Nanobody edits against an Actinospicaceae sterol-binding protein

The target was a sterol-binding protein from Actinospicaceae, possibly a single domain of it.

Target sequence: MATKDECAAALERLAAKMGGLDDDRRTRNNVERTVSCTVPDLAVAFHGRLKDARLLDVVSYDDVSLLPQAQIRLTIPSDDLPALVDGRLNFVQAWTSGRIKVGASVGDLFRLRKVF

Starting nanobody, with both chains numbered sequentially: QVQLVESGGGSVQAGGSLRLSCAASGKITKRYVLGWFRQAPGKEREGVAALYVGNGNTYYADSVKGRFTVSLDNAKNTVYLQMNSLKPEDTALYYCAAFEKESDDPNNEVFTLYWGQGTQVTVSA

Predicted complex (target, then binder):
């Protein structure tokens, strides 16, 4: 079982990797979405924004009832979040097996090209 | 839990038609969104069509609107994709997908994903 700090560190690594993309790649990904990640076995969550292929404004919540609504909502066990970020867990396989849950509008699900 | 098995793929000349079937094990309830995705060689998998079981709403990619129709036969637990006026660019491996909602709240939909193994469609010029 990973800790809250390990999950937060994984999201920091993800944000750093995305922040290294060049400007051309960022302008191709100009759709803005709010995102959240709930970690049920730790009873914590994280909220942020995806804009220009960057993960921005990540905030942790120790009380998930205070979590702001997000357009894309991930539910993931504490061990799986670092694994997903580090490429040790395939997102589609984890979703299909029921290890993770994804909430989104039907339209956003239909447009999930790079996830599949 | 649901398992999905696609069938009905094959080879057809441009302008022809095919109907894909996706048989589901287990009961398809109003909590499901059933969809078809496709992946051409060297390309990302893309959404083609979806059907919201609870209200019958459908969604289609712009590239297939007016040519493809998604439908469900509840008695047979089978979702269909009728593909008319086929073009060479429709050549792909077609996957059936099911998105099972965790609640009836239309404003906060969370899904569990199930995939089939895919069926090949080849459209010759």
């Amino acid at each position: 079982m990973a800790t809250k700090d390990e999950c937060a560190a994984a999201l920091e690594r993800l944000a750093a990797k995305m922040g290294g993309l060049d400007d051309d790649r960022r302008t191709r990904n100009n759709v803005e979405r709010t995102v959240s990640c709930t970690v049920p076995d730790l009873a914590v969550a994280f909220h942020g924004r995806l804009k220009d292929a960057r993960l921005l404004d990540v905030v942790s919540y120790d009380d998930v009832s205070l979590l702001p609504q997000a357009q894309i909502r991930l539910t993931i066990p504490s061990d799986d979040l670092p694994a997903l970020v580090d490429g040790r867990l395939n997102f589609v396989q984890a979703w299909t097996s029921g290890r993770i849950k994804v909430g989104a509008s039907v339209g956003d699900l239909f447009r999930l090209r790079k996830v599949f | 839990q649901v398992q999905l098995v696609e069938s009905g793929g094959g080879s057809v000349q441009a302008g022809g038609s095919l109907r894909l079937s996706c048989a589901a094990s287990g009961k398809i309830t109003k909590r499901y969104v059933l969809g078809w995705f496709r992946q051409a060689p060297g390309k990302e998998r893309e959404g083609v069509a979806a059907l919201y079981v609870g209200n019958g709403n459908t969604y289609y990619a712009d590239s297939v609107k007016g040519r493809f129709t998604v439908s469900l036969d509840n008695a047979k637990n089978t979702v269909y994709l009728q593909m008319n006026s086929l073009k060479p660019e429709d050549t792909a491996l077609y996957y059936c997908a099911a998105f099972e909602k965790e609640s009836d709240d239309p404003n906060n939909e969370v899904f569990t994903l199930y995939w089939g193994q895919g069926t090949q469609v080849t459209v010759s010029a």

Nothing was measured in the laboratory; all structures and effects on binding were computed predictions.

Step 1 made L113V in the binder's CDR3, where leucine had rested against target W95. The edit was predicted to make the nanobody bind worse, and the starting design remained the template, the best design so far. The variant could not be placed reliably on the target, perhaps because the shorter, beta-branched valine fitted W95 less well.

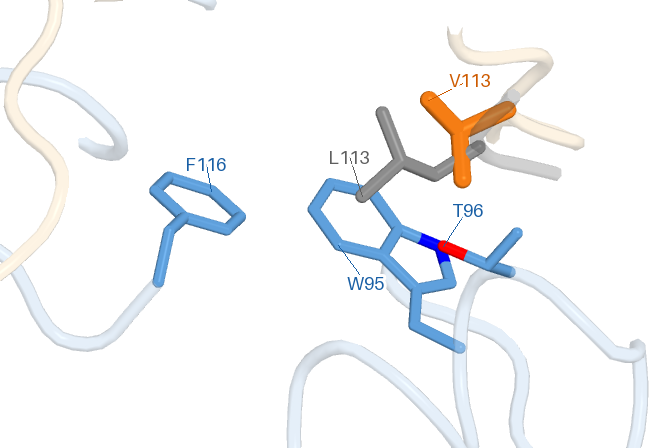
Binder edit L113V near target W95, T96 and F116, with the old side chain gray, the new one orange and target residues blue. Dashes in these pictures mark polar contacts in a single prediction; the discussion ignores those that don't recur across predictions.

Step 2 made E102Y in CDR3, replacing a glutamate that formed a salt bridge with target K101. With this edit, binding was expected to be poorer. No dependable pose emerged, and a plausible cause was that neutral tyrosine could not offset the lysine's charge.

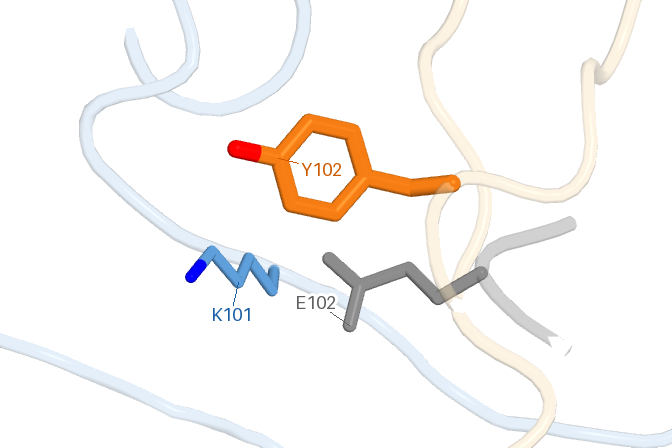
Binder edit E102Y beside target K101.

Step 3 made Y52V in CDR2, where tyrosine touched target V106. The modelled complex appeared more stable than the template, and the edit was carried forward. Valine still met target V106, while binder V110 lost contact with target G103. A compact aliphatic group may have suited its nonpolar neighbor, although the contacts alone did not explain the gain.

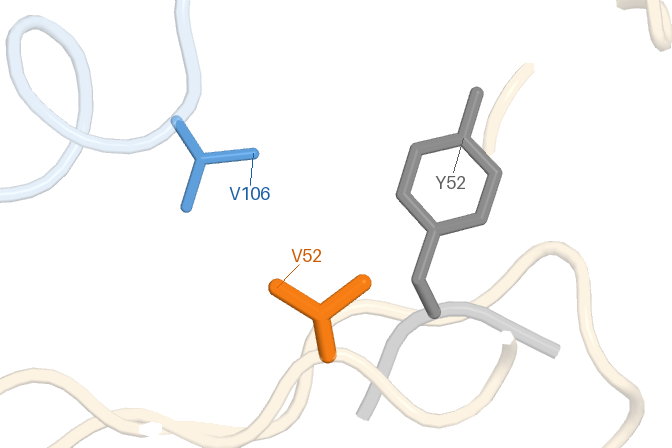
Binder edit Y52V beside target V106.

Step 4 made F111W in CDR3. The phenylalanine lay against target L109, and its backbone hydrogen-bonded to target W95 and the backbone of target V102. The predicted effect was favorable, and F111W joined the template. Tryptophan kept those interactions, reached target V106 and added a hydrogen bond to the backbone of target A104. Elsewhere, binder E46 settled against target R113, and binder V110 left target K101. The indole probably helped by combining a broader nonpolar face with an NH donor.

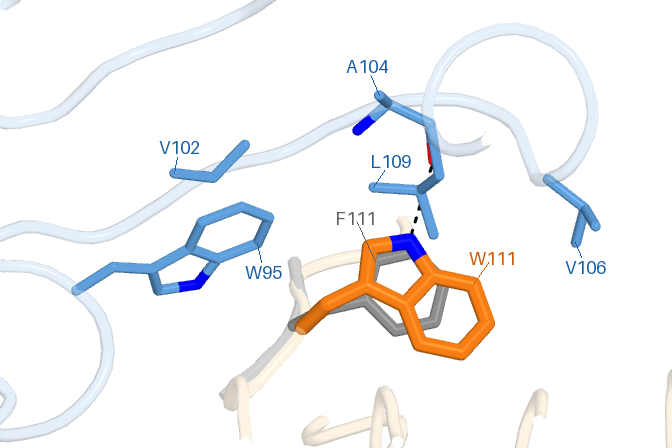
Binder edit F111W among target W95, V102, A104, V106 and L109.

Step 5 made A50P in CDR2, where alanine contacted target F110. The edit was predicted to make the nanobody bind far worse and was dropped. No reliable binding mode was found. Proline restricts the backbone and lacks an amide hydrogen, so it may have distorted the strand carrying this position.

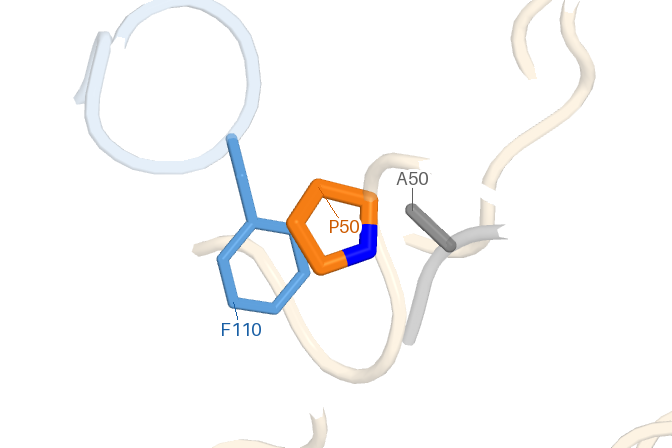
Binder edit A50P near target F110, with the variant laid onto the template's pose.

Step 6 made F99T in CDR3, removing a ring that lay against target W95 and L109. With threonine there, binding was expected to be much poorer than the template's. The variant's placement was uncertain, and a small polar side chain probably could not cover these two hydrophobic residues.

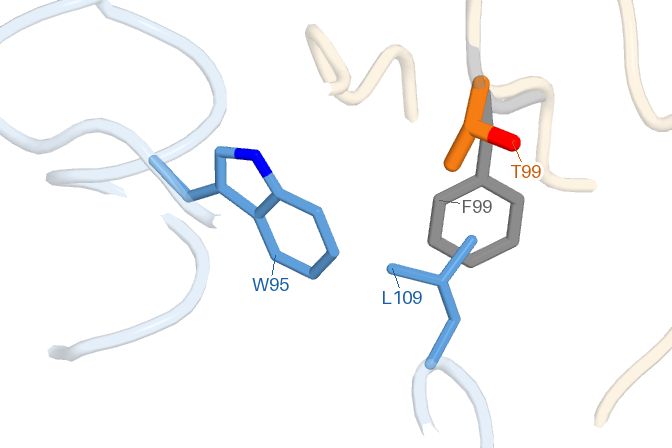
Binder edit F99T beside target W95 and L109.

Step 7 made Y59Q/L113Q. Binder Y59, in CDR2, had touched target V106 and F110, while binder L113 had touched target W95 and T96. The modelled complex appeared far less stable than the template and had no well-defined pose. Both edits put polar amides against largely nonpolar surface, a likely cost that could not be divided between them.

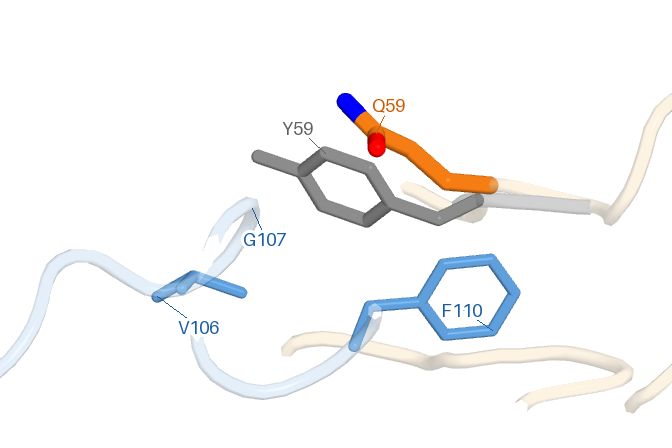
Binder edit Y59Q near target V106, G107 and F110, with the variant laid onto the template's pose.

Step 8 made L113T, again changing the leucine next to target W95 and T96. The prediction was strongly unfavorable, and leucine stayed. The binder could not be positioned with confidence. Threonine has the short, branched shape of valine plus a hydroxyl, which may have matched this patch still less well.

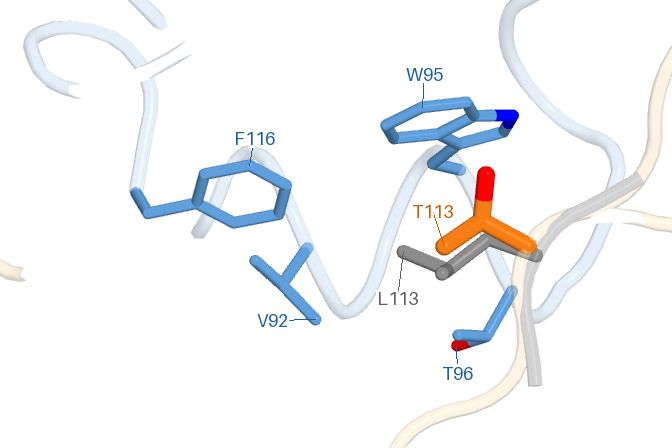
Binder edit L113T near target V92, W95, T96 and F116, with the variant laid onto the template's pose.

Step 9 made S103G at a CDR3 position with no consistent target contact. The edit was predicted to make the nanobody bind better and entered the template. Glycine made no lasting contact either, and binder E46 no longer leaned on target R113. The contacts did not account for the result, though glycine may have let the loop adopt its bound shape with less strain.

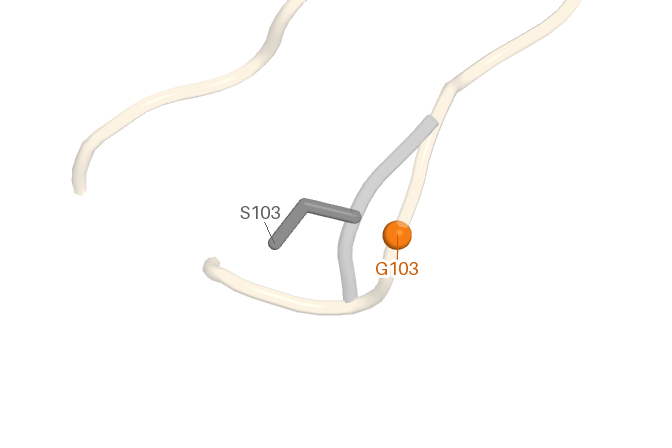
Binder edit S103G, with no target residue close enough to draw.

Step 10 made F99Y/E109T in CDR3. Binder F99 had touched target W95 and L109, and the backbone of binder E109 had hydrogen-bonded to target R73 and the backbone of target A104. With both edits, binding was expected to be much poorer, and neither was kept. The new residues preserved these contacts, although binder Y59 lost touch with target G107. A poorly accommodated tyrosine hydroxyl or an altered loop shape was possible, but neither edit was tested alone.

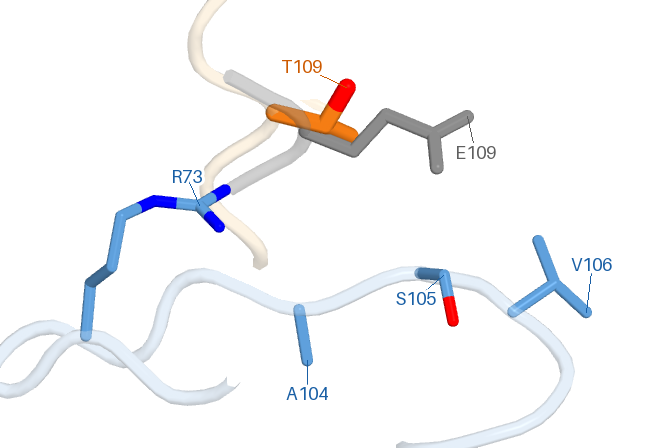
Binder edit E109T near target R73, A104, S105 and V106.

Step 11 made A50S, adding a hydroxyl to the alanine that faced target F110. The modelled complex appeared less stable than the template. The binder took a different pose, in which serine touched and hydrogen-bonded to target T96 instead. The new bond apparently did not compensate for giving up the earlier arrangement.

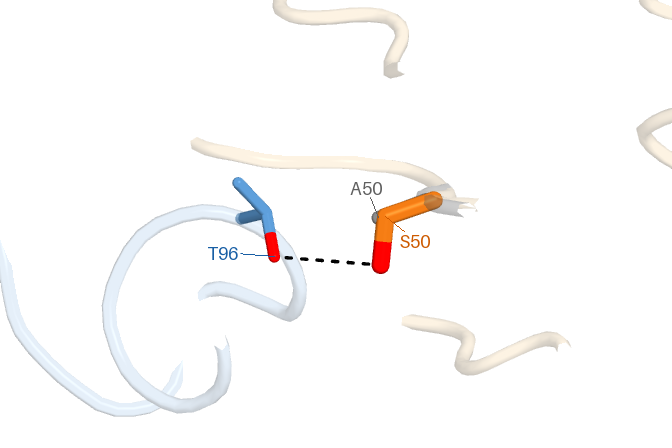
Binder edit A50S near target T96, with the old binder laid onto the new pose.

Step 12 made L113M at the leucine adjoining target W95 and T96. The predicted effect was unfavorable, and the template stood. Methionine contacted target V92 and W95 but not T96. Hydrophobicity alone seemed insufficient, with the flexible, unbranched chain perhaps fitting less snugly than leucine.

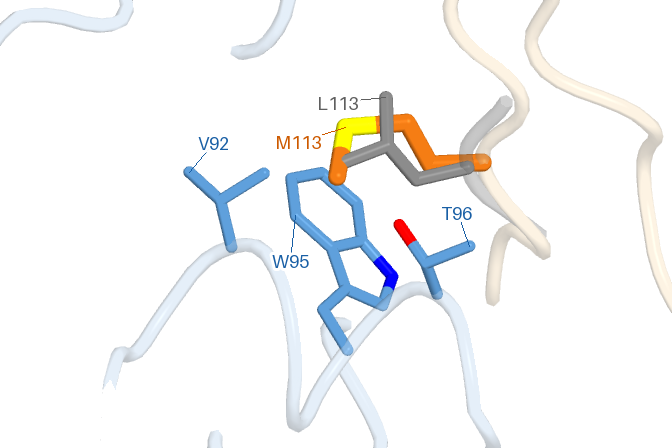
Binder edit L113M beside target V92, W95 and T96.

Step 13 made W111N. The tryptophan had hydrogen-bonded with target W95, V102 and A104 and lain against target V106 and L109. The edit was predicted to make the nanobody bind far worse and was discarded. No trustworthy pose remained. Asparagine can donate hydrogen bonds, but it probably could not replace the indole's reach and nonpolar surface.

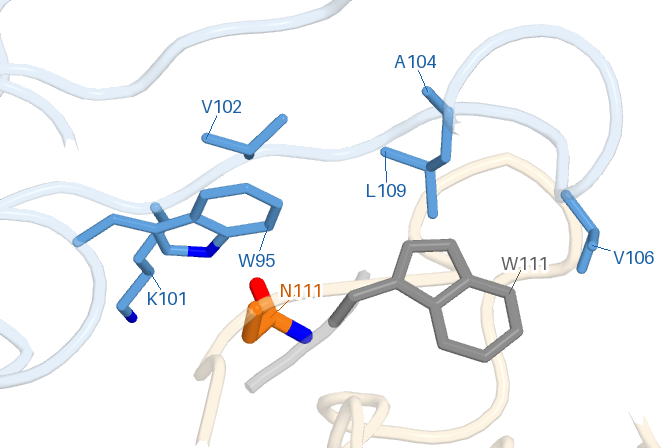
Binder edit W111N among target W95, K101, V102, A104, V106 and L109.

Step 14 made W111Y, replacing the same indole beside target A104, V106 and L109. With tyrosine, binding was expected to be much poorer than the template's. The bonds to target W95 and V102 and the contact with target L109 survived, but the A104 bond and V106 contact disappeared. Binder V110 also regained target K101, and binder Y59 lost target G107. The loss of what tryptophan had added in step 4 suggested that an aromatic ring alone was not enough.

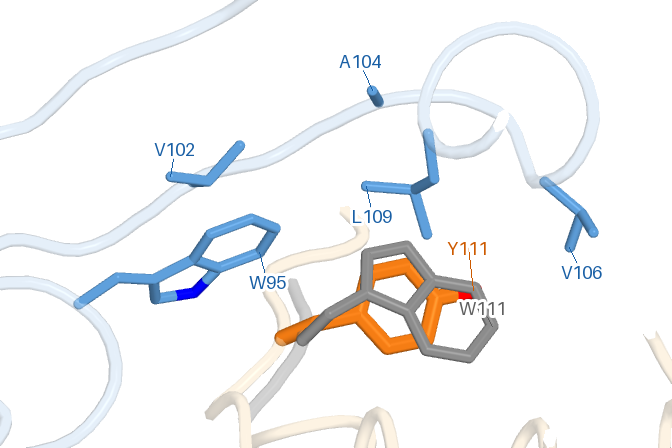
Binder edit W111Y among target W95, V102, A104, V106 and L109.

Step 15 made Y59R/W111S. Binder Y59 had covered target V106, G107 and F110, and binder W111 had engaged target W95, V102, A104, V106 and L109. The modelled complex appeared far less stable than the template, and its geometry was unresolved. Trading two aromatic residues for a charged one and a small polar one probably left hydrophobic surface uncovered, although the share due to Y59R was unknown.

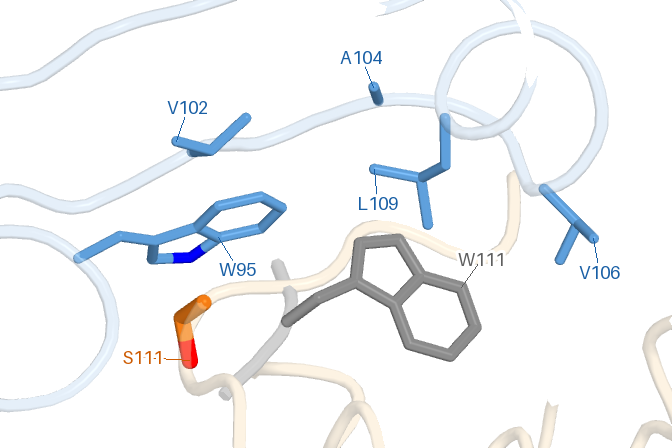
Binder edit W111S among target W95, V102, A104, V106 and L109.

Step 16 made Y32F/E109P. Binder Y32, in CDR1, had no persistent target contact, while binder E109 bonded through its backbone to target R73 and A104. The prediction was favorable, and both edits joined the template. Binder F32 likewise made no steady contact, P109 kept both backbone bonds, and N108 went from hydrogen-bonding with target R73 to resting against it. Proline may have stiffened the loop in a suitable shape, but the gain could not be assigned to either edit.

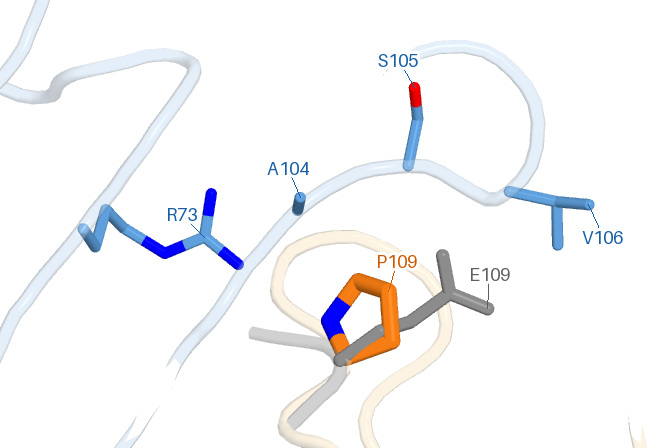
Binder edit E109P near target R73, A104, S105 and V106.

Step 17 made L113I, where leucine now touched target V92, W95 and T96. The edit was predicted to make the nanobody bind far worse and was not retained. Isoleucine kept target W95 and T96 but exchanged V92 for F116, which binder F37, R45 and W115 also came to touch. These added contacts did not rescue it. As with valine and threonine, branching close to the backbone may have spoiled the fit.

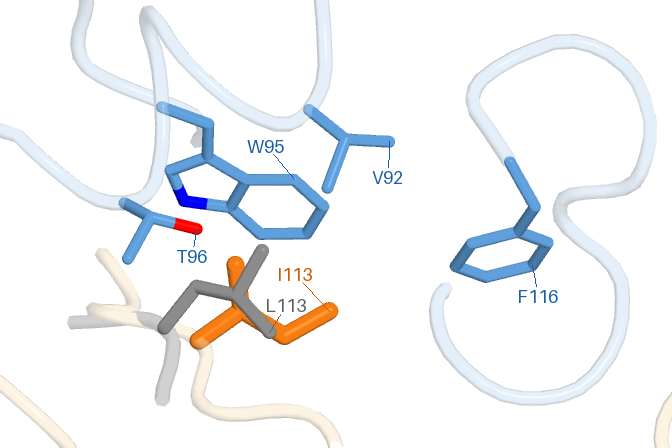
Binder edit L113I near target V92, W95, T96 and F116.

The best design overall carried Y32F/Y52V/S103G/E109P/F111W. It had a confidently modelled interface and was predicted to bind far better than the starting nanobody.

Final sequence: QVQLVESGGGSVQAGGSLRLSCAASGKITKRFVLGWFRQAPGKEREGVAALVVGNGNTYYADSVKGRFTVSLDNAKNTVYLQMNSLKPEDTALYYCAAFEKEGDDPNNPVWTLYWGQGTQVTVSA

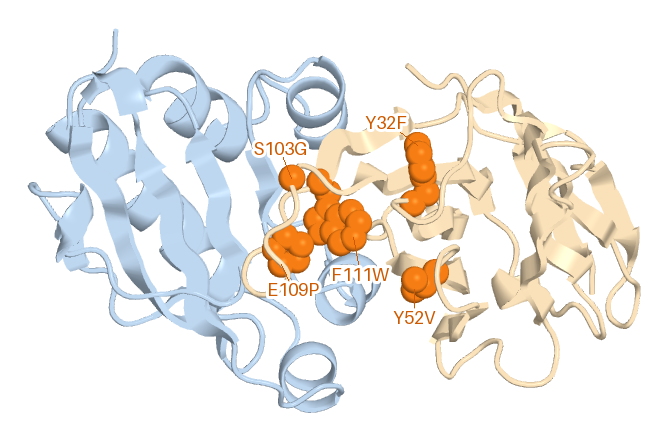
The whole final complex, with the target pale blue, the binder pale orange and the side chains that differ from the start as orange spheres.

Overall, the predictions favored closely fitted nonpolar side chains over target V92, W95, V106, L109 and F110, with CDR3 carrying most of the interface. In that binder loop they preferred tryptophan at 111, probably for its broad ring and its bond to target A104, along with phenylalanine at 99 and leucine at 113, which no tested substitute matched. Backbone hydrogen bonds from binder positions 109 and 111 tied the loop to target R73, W95, V102 and A104. Binder N108 bonded to target Q69, while binder V33 and W115 met target V106 and V92, respectively.

In the binder's CDR2, the predictions favored alanine at 50 and valine over tyrosine at 52, and Y59 stayed against target V106, G107 and F110, though it was only ever replaced alongside another edit. Elsewhere in the binder they favored glutamate over tyrosine at 102, glycine at 103, and F32 with P109 as a pair. They argued against proline or serine at 50, smaller or more polar residues at 99 and 111, and beta-branched, polar or more flexible side chains at 113.